# A nanobody against a DUF427 domain-containing protein

The target, a DUF427 domain-containing protein from Methylobacteriaceae: MAADGRTLKVVHRASGTVLAEGPTGWGMTRFDGGIYIRRRHLVGGTFSVGIVPGLCVYKGFYLSLDYTPPDGPVERALGWIYVVPNPLLPFIWYRVAVPKDHPALDCIA

The starting binder, a nanobody (VHH): QVQLQESGGGLVQAGSSLRLACAATGSISSFNVLGWYRQAPGKQRGMVAIITKGGSTFYADSVKGRFTISRDNAKNTVYLQMNSLKPEDTATYYCHAVRIDSSSYNLDVKTYWGQGTQVTVSS

The two are predicted to dock like this:
Amino acid sequence: MAADGRTLKVVHRASGTVLAEGPTGWGMTRFDGGIYIRRRHLVGGTFSVGIVPGLCVYKGFYLSLDYTPPDGPVERALGWIYVVPNPLLPFIWYRVAVPKDHPALDCIA
Amino acid sequence: QVQLQESGGGLVQAGSSLRLACAATGSISSFNVLGWYRQAPGKQRGMVAIITKGGSTFYADSVKGRFTISRDNAKNTVYLQMNSLKPEDTATYYCHAVRIDSSSYNLDVKTYWGQGTQVTVSS
Repeated sequence: MAADGRTLKVVHRASGTVLAEGPTGWGMTRFDGGIYIRRRHLVGGTFSVGIVPGLCVYKGFYLSLDYTPPDGPVERALGWIYVVPNPLLPFIWYRVAVPKDHPALDCIA
Repeated sequence: QVQLQESGGGLVQAGSSLRLACAATGSISSFNVLGWYRQAPGKQRGMVAIITKGGSTFYADSVKGRFTISRDNAKNTVYLQMNSLKPEDTATYYCHAVRIDSSSYNLDVKTYWGQGTQVTVSS
């Protein structure tokens, strides 16, 4: 986990919405293909619990999250949330996560 | 607000069965995840069994085929049926619940833990 202090933005490409913005590190953590976002850094649109649960033997049990931009269609299963986390990975607990490399998203440092 | 109270633990011989119950002071039908966790001395608390709002179940490999999680929404209770108990099942067992309010702008995640019930399996 790197804490370099630079601001990271996650932009929903189709709508232009900044869905998350905050400092790289504890607030916006890059880990294992995802960006784990403290709730206070979620700034545009809404996430809701999707249909599909999953288990990662390393990271724990998660639920999928759907994303709805303020004025566009839902992006199904764009993110996830670990609700039974590995106690050794506190920076993922109950955080909204989105993929670092996804066609719907631009991640701008 | 919501309180979780476990019951049904005890001291049993290897090969015995126990049924744990976790009673909630409020409705359990709204919880996205209900589950049982256990912690033995000197070890991390680990998942034993989970049941989702939609009825999907997940088990730790060490308990598959021996333990069954279920829920009774009318009684606001989640159960863990533990069969063929082994000494390595000895632990404090905790009930766990997660509710996610997706109507809020920044997702409101509430988690609840019970106080635990001791299960001791002697050889």

The site spans several target strands and nearby loops. The binder's CDR2 lies against target Pro53, Phe61 and Val84, while its CDR3 reaches across target Val49 and Tyr94 to Phe47, Leu65, Val96 and the helix residue Arg39. Numbering runs sequentially along each chain and follows no antibody scheme.

Nothing here is measured: every structure and every effect is predicted. Each trial edits the best design so far, called the template.

## CDR3 and CDR1

Trial 1 puts valine in place of Tyr105 in CDR3. My read of the prediction is that there is probably no real difference in affinity. The tyrosine only grazes target Leu42, and the valine only grazes target Gly45 and Thr46, so one marginal contact replaces another. The template keeps tyrosine.

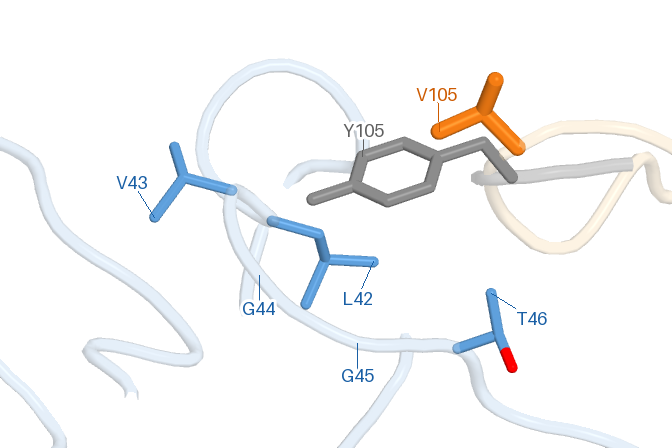
Valine (orange) in place of Tyr105 (gray), with target residues Leu42 to Thr46 in blue. The close-ups each come from a single predicted structure, whose polar contacts are dashed; the text counts only contacts that most of the models share.

Trial 2 tries glutamine in place of Val109 in CDR3. In this binder, the edit is predicted to reduce binding sharply. Valine rests against target Tyr94, whereas the variant cannot be placed reliably on the target. A polar amide is presumably a poor substitute for a compact hydrophobic group beside that ring. Valine stays.

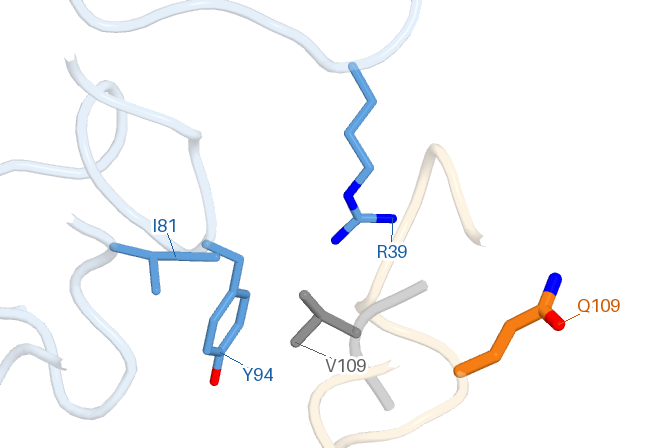
Glutamine in place of Val109, overlaid on the template's pose near target Arg39, Ile81 and Tyr94.

Trial 3 combines leucine in place of Asn32 in CDR1 with serine in place of Val98 in CDR3. If these edits go ahead, the template is expected to be the better binder. Asn32 skims target Val49 and Leu63, and Val98 sits against target Val83; the variant has no dependable binding geometry. Losing valine's nonpolar contact may matter, but the edits cannot be judged separately. Neither is kept.

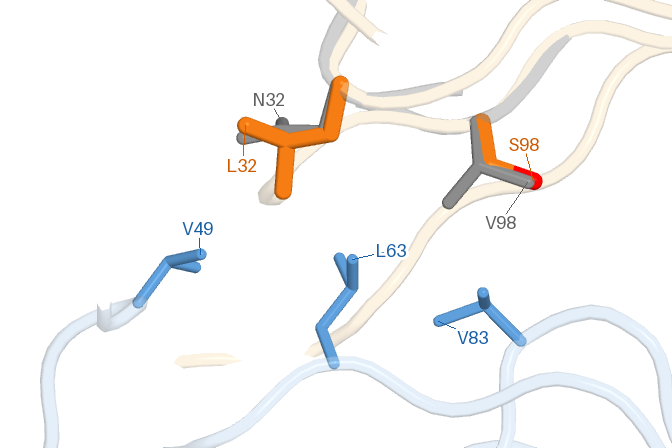
Leucine in place of Asn32 and serine in place of Val98, overlaid on the template's pose near target Val49, Leu63 and Val83.

## CDR2 and the surface around target Leu63

Trial 4 puts phenylalanine in place of Thr52 in CDR2. Edited this way, the binder is predicted to bind much more strongly. Threonine meets target Pro53 and Phe61; phenylalanine keeps both and extends to Leu63 and Val83. The large ring seems to cover a hydrophobic patch that threonine cannot span. Binder Ser56 also gains target Pro53, binder Val33 leaves target Leu63, and binder Val98 shifts from target Val83 to Tyr94. This becomes the template.

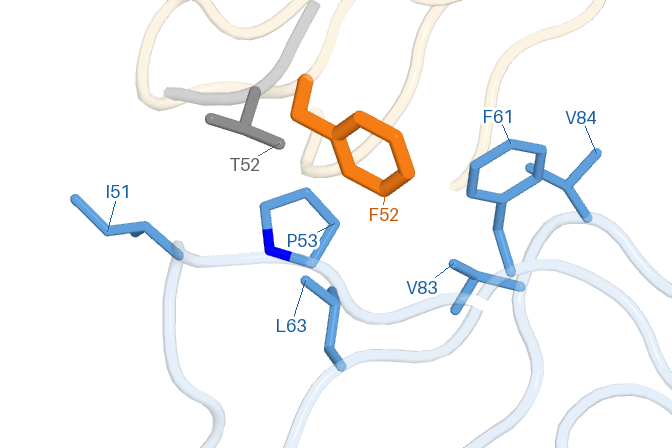
Phenylalanine in place of Thr52, among target Pro53, Phe61, Leu63 and Val83.

Trial 5 pairs aspartate in place of Asn32 with valine in place of Ile100 in CDR3. I read the prediction as a probable large loss in affinity. Asn32 lightly touches target Val49 and Leu63, and Ile100 lies on target Val49 and Ile81. The variant's placement is uncertain. A charge beside nonpolar residues, a shorter hydrophobic side chain, or both could be responsible. The template stands.

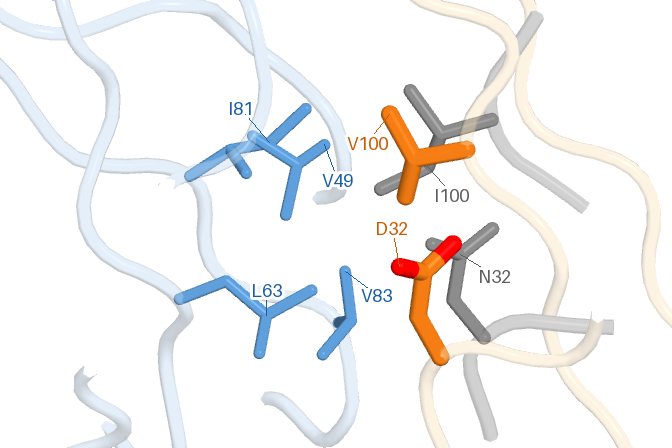
Aspartate in place of Asn32 and valine in place of Ile100, with target Val49, Leu63, Ile81 and Val83.

## CDR3 beside target Arg39

Trial 6 brings proline in place of Ser103 and glycine in place of Asn106. In this binder, the pair boosts predicted binding. Ser103 has no steady partner, while proline brushes target Arg39 and Thr46. Asn106 leans on target Arg39, while glycine forms backbone-to-backbone hydrogen bonds with target Gly45 and Phe47. Binder Ser102 also gains a hydrogen bond to that phenylalanine's backbone.

Glycine may let the main chain approach closely while proline restrains the loop, although neither edit can take the credit alone. Both are carried forward.

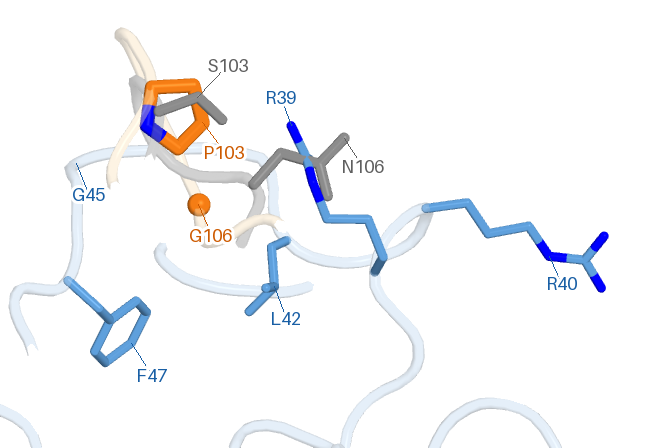
Proline in place of Ser103 and glycine in place of Asn106, with target Arg39, Gly45 and Phe47.

Trial 7 tests asparagine in place of Asp108. If it goes ahead, the template is expected to be roughly matched as a binder. A salt bridge to target Arg39 gives way to a hydrogen bond and packing with the same arginine, and the binder's framework Gln44 picks up target Pro87. The charge appears dispensable. The template retains aspartate.

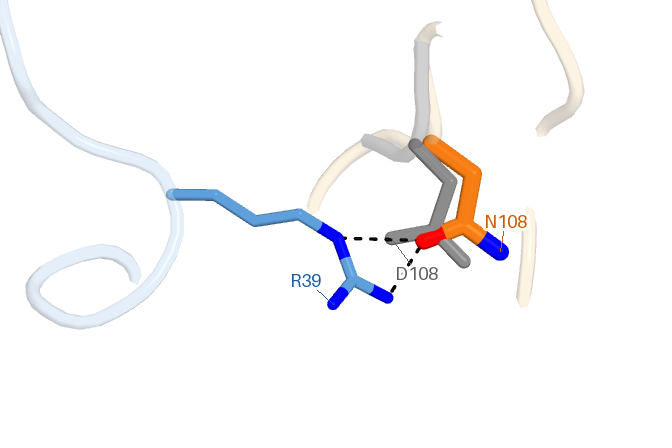
Asparagine in place of Asp108, beside target Arg39.

## Around target Pro53 and Val83

Trial 8 puts threonine back in place of Phe52. With this edit, the binder is predicted to bind less strongly. Of the ring's contacts with target Pro53, Phe61 and Leu63, threonine holds only Phe61, and binder Ser56 loses target Pro53. Covering this patch apparently still matters after the changes in CDR3. Phenylalanine stays.

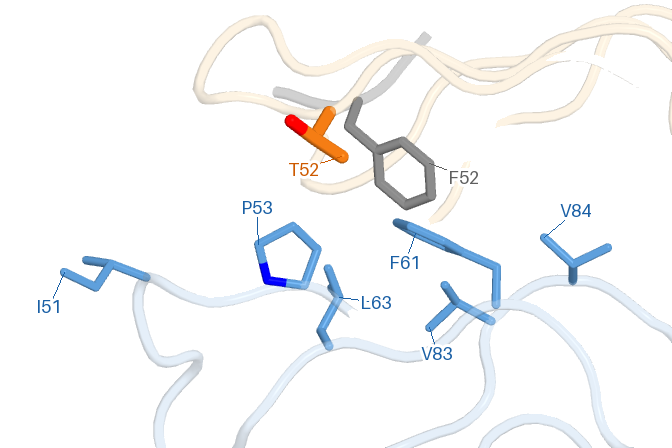
Threonine in place of Phe52, with target Pro53, Phe61, Leu63 and Val83.

Trial 9 uses tryptophan in place of Val98 in CDR3. My read is a probable large loss in computed affinity. Valine sits on target Tyr94; tryptophan instead meets target Pro53, Leu63 and Val83, with the binder in a different pose. The indole is probably too bulky for the original arrangement, so its new contacts come at that arrangement's expense. The edit is dropped.

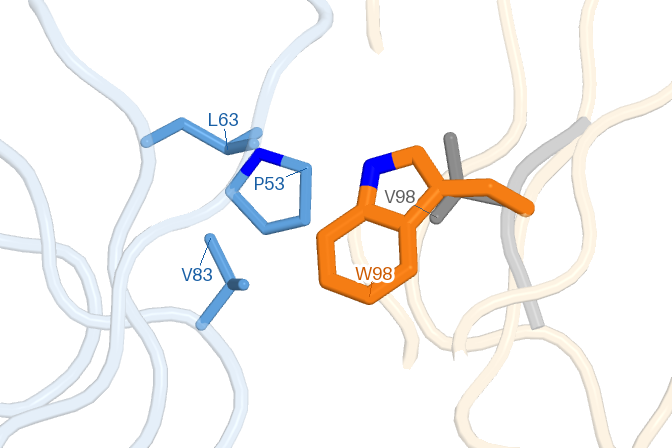
Tryptophan in place of Val98 near target Pro53, Leu63 and Val83, with the template overlaid on the variant's pose.

## Along the target from Leu42 to Ile51

Trial 10 sets arginine in place of Ser102 in CDR3. In this binder, the edit does not appreciably alter predicted binding. Serine's hydrogen bond to the backbone of target Phe47 is exchanged for one to Thr46, and the long side chain lies along target Thr46, Phe47 and Ser48. Binder Gln44 gains target Pro87, while binder Ile100 loses target Ile81. These changes may cancel. Serine remains.

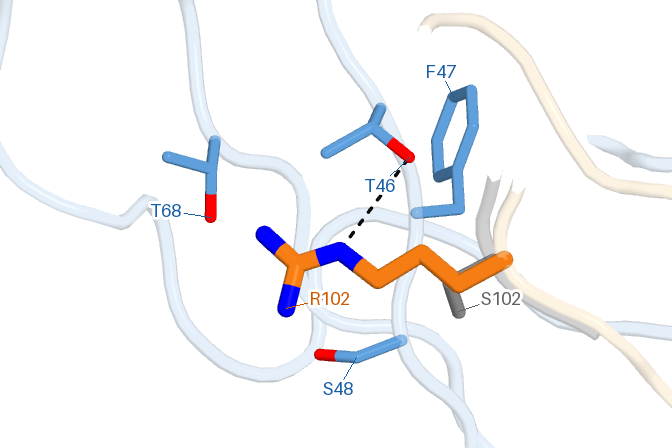
Arginine in place of Ser102, with target Thr46, Phe47 and Ser48.

Trial 11 tries alanine in place of Ser102. If it goes ahead, the variant is predicted to be about level with the template. Alanine lacks the hydroxyl and merely brushes target Phe47. Binder Gly106 loses its backbone bonds to target Gly45 and Phe47, and binder Asp108 its salt bridge to target Arg39. The contacts do not explain this tolerance, which cautions against calling those bonds essential. The template is unchanged.

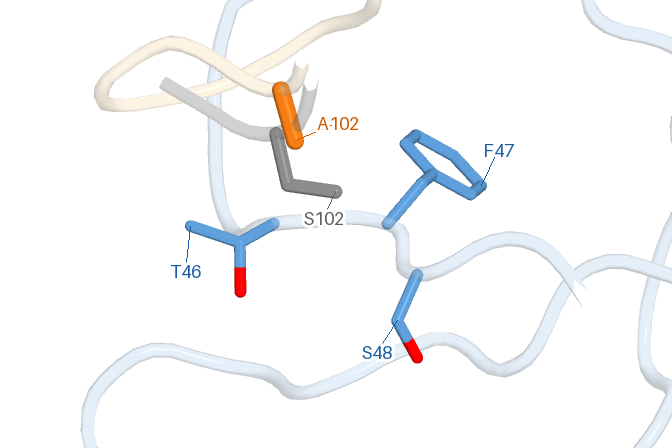
Alanine in place of Ser102, beside target Thr46, Phe47 and Ser48.

Trial 12 puts arginine in place of Tyr105. So edited, the binder is expected to bind about as strongly. In this template, tyrosine rests on target Leu42 and Val43. Arginine does too, adding a hydrogen bond to the Leu42 backbone, while binder Leu107 loses its backbone bond to target Arg39. Arginine's aliphatic stem can plausibly stand in for the ring. Tyrosine is retained.

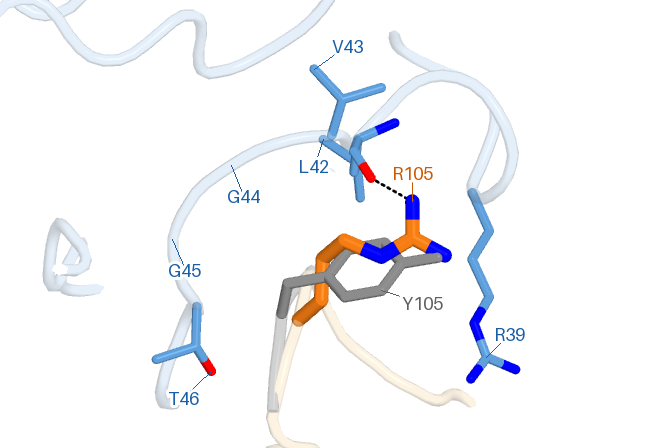
Arginine in place of Tyr105, with target Arg39, Leu42 and Val43.

Trial 13 introduces lysine in place of Gly54 in CDR2. I read this as probably no real difference in predicted affinity. A glancing contact with target Ile51 becomes firmer packing. Binder Gln44 gains target Pro87 and the backbone of binder Ser104 bonds to target Thr46, but binder Ser56 leaves target Pro53. There seems to be room for a side chain here, with little reward. Glycine stays.

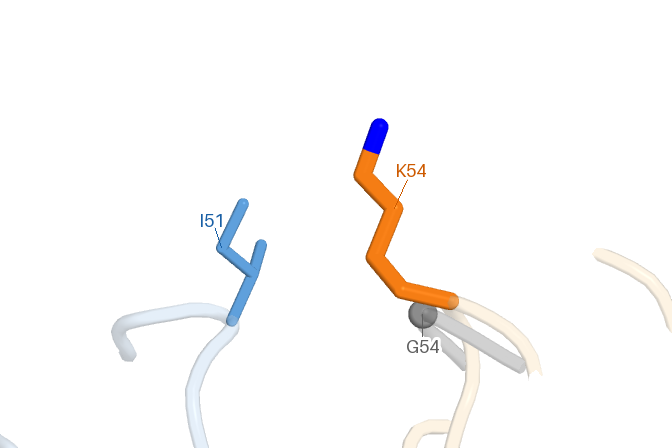
Lysine in place of Gly54, next to target Ile51.

## CDR2 and the CDR3 backbone

Trial 14 combines leucine in place of Phe52 with glutamate in place of Gly106. In this binder, the pair greatly reduces modelled binding. The template's ring covers target Pro53, Phe61 and Leu63, and its glycine bonds to target Gly45 and Phe47. No trustworthy pose emerges for the variant. Reduced hydrophobic coverage or crowding at the backbone contact could each contribute. Both edits are discarded.

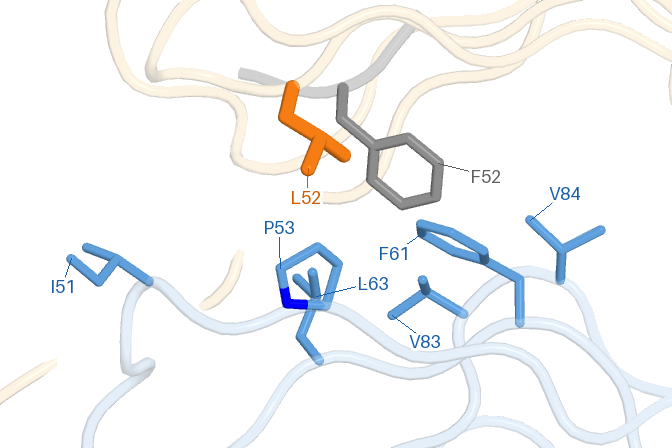
Leucine in place of Phe52, among target Pro53, Phe61, Leu63 and Val83.

Trial 15 puts leucine in place of both Ser104 and Gly106. If these edits go ahead, the template is predicted to be by far the better binder. Position 104 stays peripheral, skimming target Thr46 but no longer Gly45. Leu106 presses on target Arg39 and Leu42 instead of pairing with the target backbone, and binder Tyr105 gains target Thr46. Bulk at 106 may hold the loop away, though that edit is not isolated. Neither is kept.

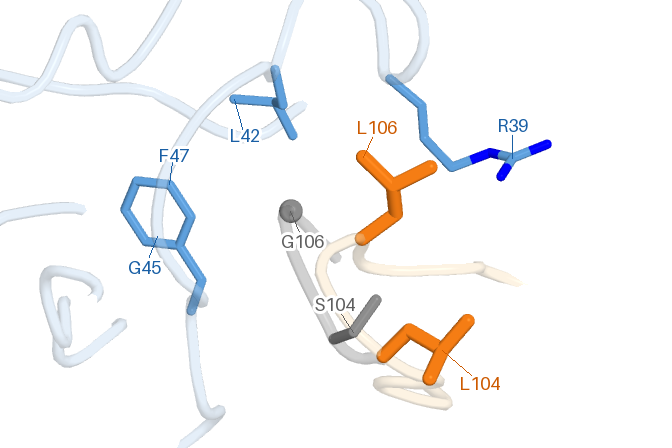
Leucine in place of Ser104 and Gly106, with target Arg39, Leu42, Gly45 and Phe47.

Trial 16 has arginine in place of Pro103 and asparagine in place of Gly106. With these edits, the binder is expected to bind less strongly. Proline's light touch on target Arg39 and Thr46 disappears, and arginine finds no lasting partner. Asn106 again rests on target Arg39 without glycine's backbone bonds. This mirrors trial 6 and again leaves the two positions entangled. The template holds.

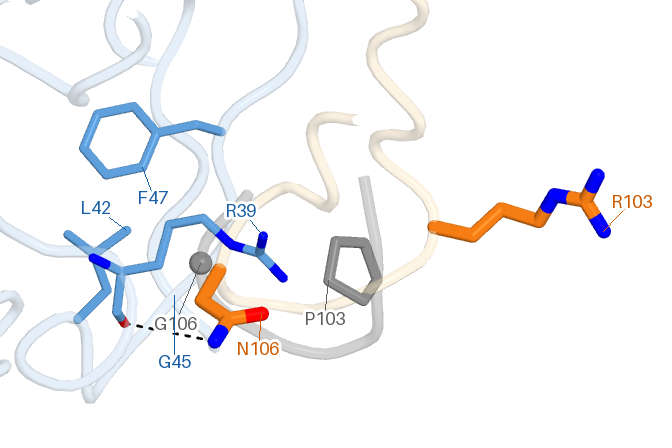
Arginine in place of Pro103 and asparagine in place of Gly106, with target Arg39, Gly45 and Phe47.

## The rim and the hydrophobic patch

Trial 17 tries tryptophan in place of Asn32 in CDR1. My read of the prediction is probably no real change in affinity. Faint contacts with target Val49 and Leu63 become packing on both and on Ile51. Binder Gln44 gains target Pro87 and binder Tyr105 gains target Gly44, while binder Ile100 loses target Ile81. Position 32 appears to tolerate bulk without profiting from it. Asparagine stays.

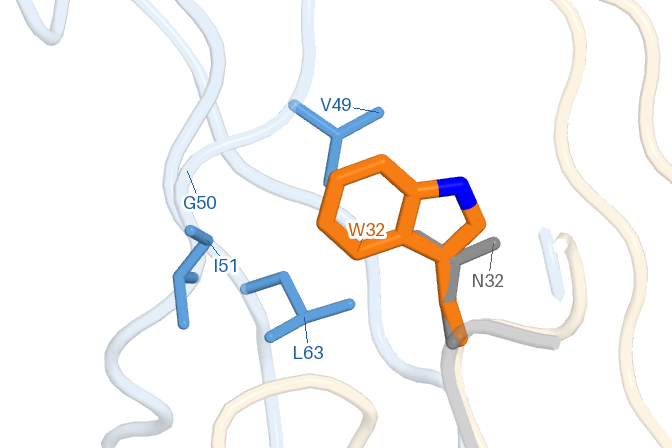
Tryptophan in place of Asn32, with target Val49, Ile51 and Leu63.

Trial 18 puts proline in place of Ser104 in CDR3. In this binder, the edit is predicted to boost binding. Both residues only graze target Gly45 and Thr46. Binder Gln44 gains target Pro87, but it also does so in variants that bring no improvement, so contacts explain little. Proline restricts backbone rotation and may favor the loop's bound shape. This becomes the template.

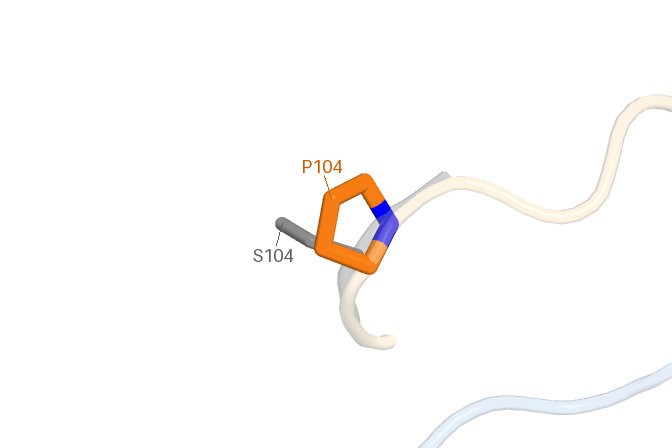
Proline in place of Ser104, with no target residue near enough to show.

Trial 19 tests valine in place of Phe52 in CDR2. Edited this way, the binder is predicted to bind less strongly. Valine keeps target Phe61 but gives up Pro53, Leu63 and Val83. In CDR3, Ser102 gains target Ser48, and a backbone bond to target Thr46 passes from binder Gly106 to Pro104. Valine is nonpolar but about as short as threonine, suggesting that hydrophobicity without reach is insufficient. Phenylalanine stays.

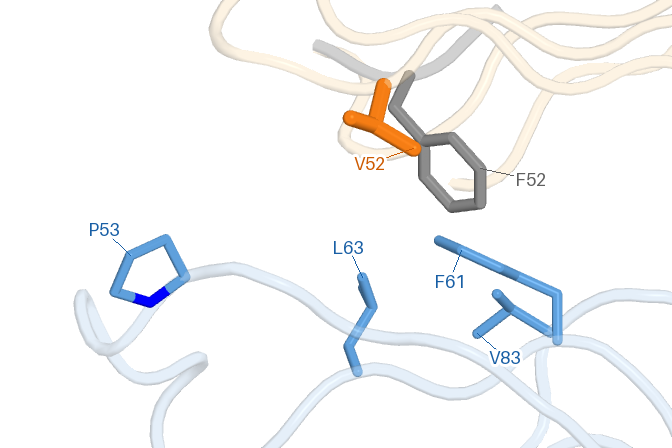
Valine in place of Phe52, with target Pro53, Phe61, Leu63 and Val83.

## The whole interface

The best design is the template from trial 18: QVQLQESGGGLVQAGSSLRLACAATGSISSFNVLGWYRQAPGKQRGMVAIIFKGGSTFYADSVKGRFTISRDNAKNTVYLQMNSLKPEDTATYYCHAVRIDSPPYGLDVKTYWGQGTQVTVSS

It carries phenylalanine in place of Thr52, proline in place of both Ser103 and Ser104, and glycine in place of Asn106. It is predicted to bind far better than the starting nanobody, and its interface is modelled with confidence.

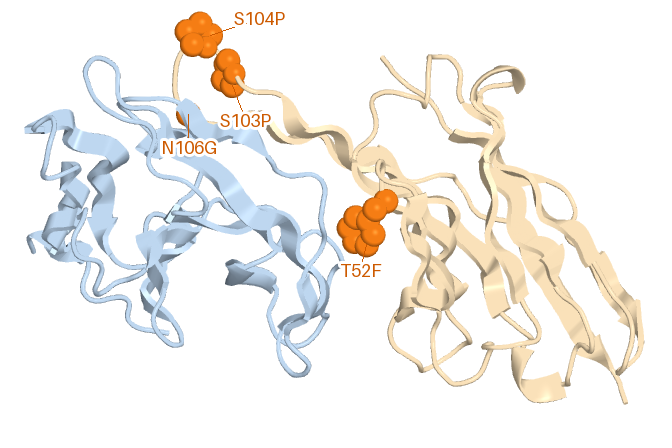
The final complex, with the target pale blue, the binder pale orange and side chains that differ from the start as orange spheres.

What does this target want from a binder? The predictions favor a large aromatic side chain, phenylalanine, at binder position 52, spanning target Pro53, Phe61, Leu63 and Val83. They also favor modest hydrophobic residues in CDR3: Val98 and Val109 against target Tyr94 and, less certainly, Ile100 against target Val49. Binder Leu107 lies on target Phe47, Leu65 and Val96, though no trial tests it.

Along target Gly45 to Phe47, the predictions favor a loop that brings its backbone close, with Pro103 and Gly106 supported as a pair and Pro104 on its own. Binder positions 32, 54, 102, 105 and 108 accept the single edits tried with little predicted effect.

The predictions argue against short side chains at 52, great bulk at 98 and a polar residue such as glutamine at 109. Replacing Gly106 also looks best avoided, with the caveat that every such variant carries a second edit.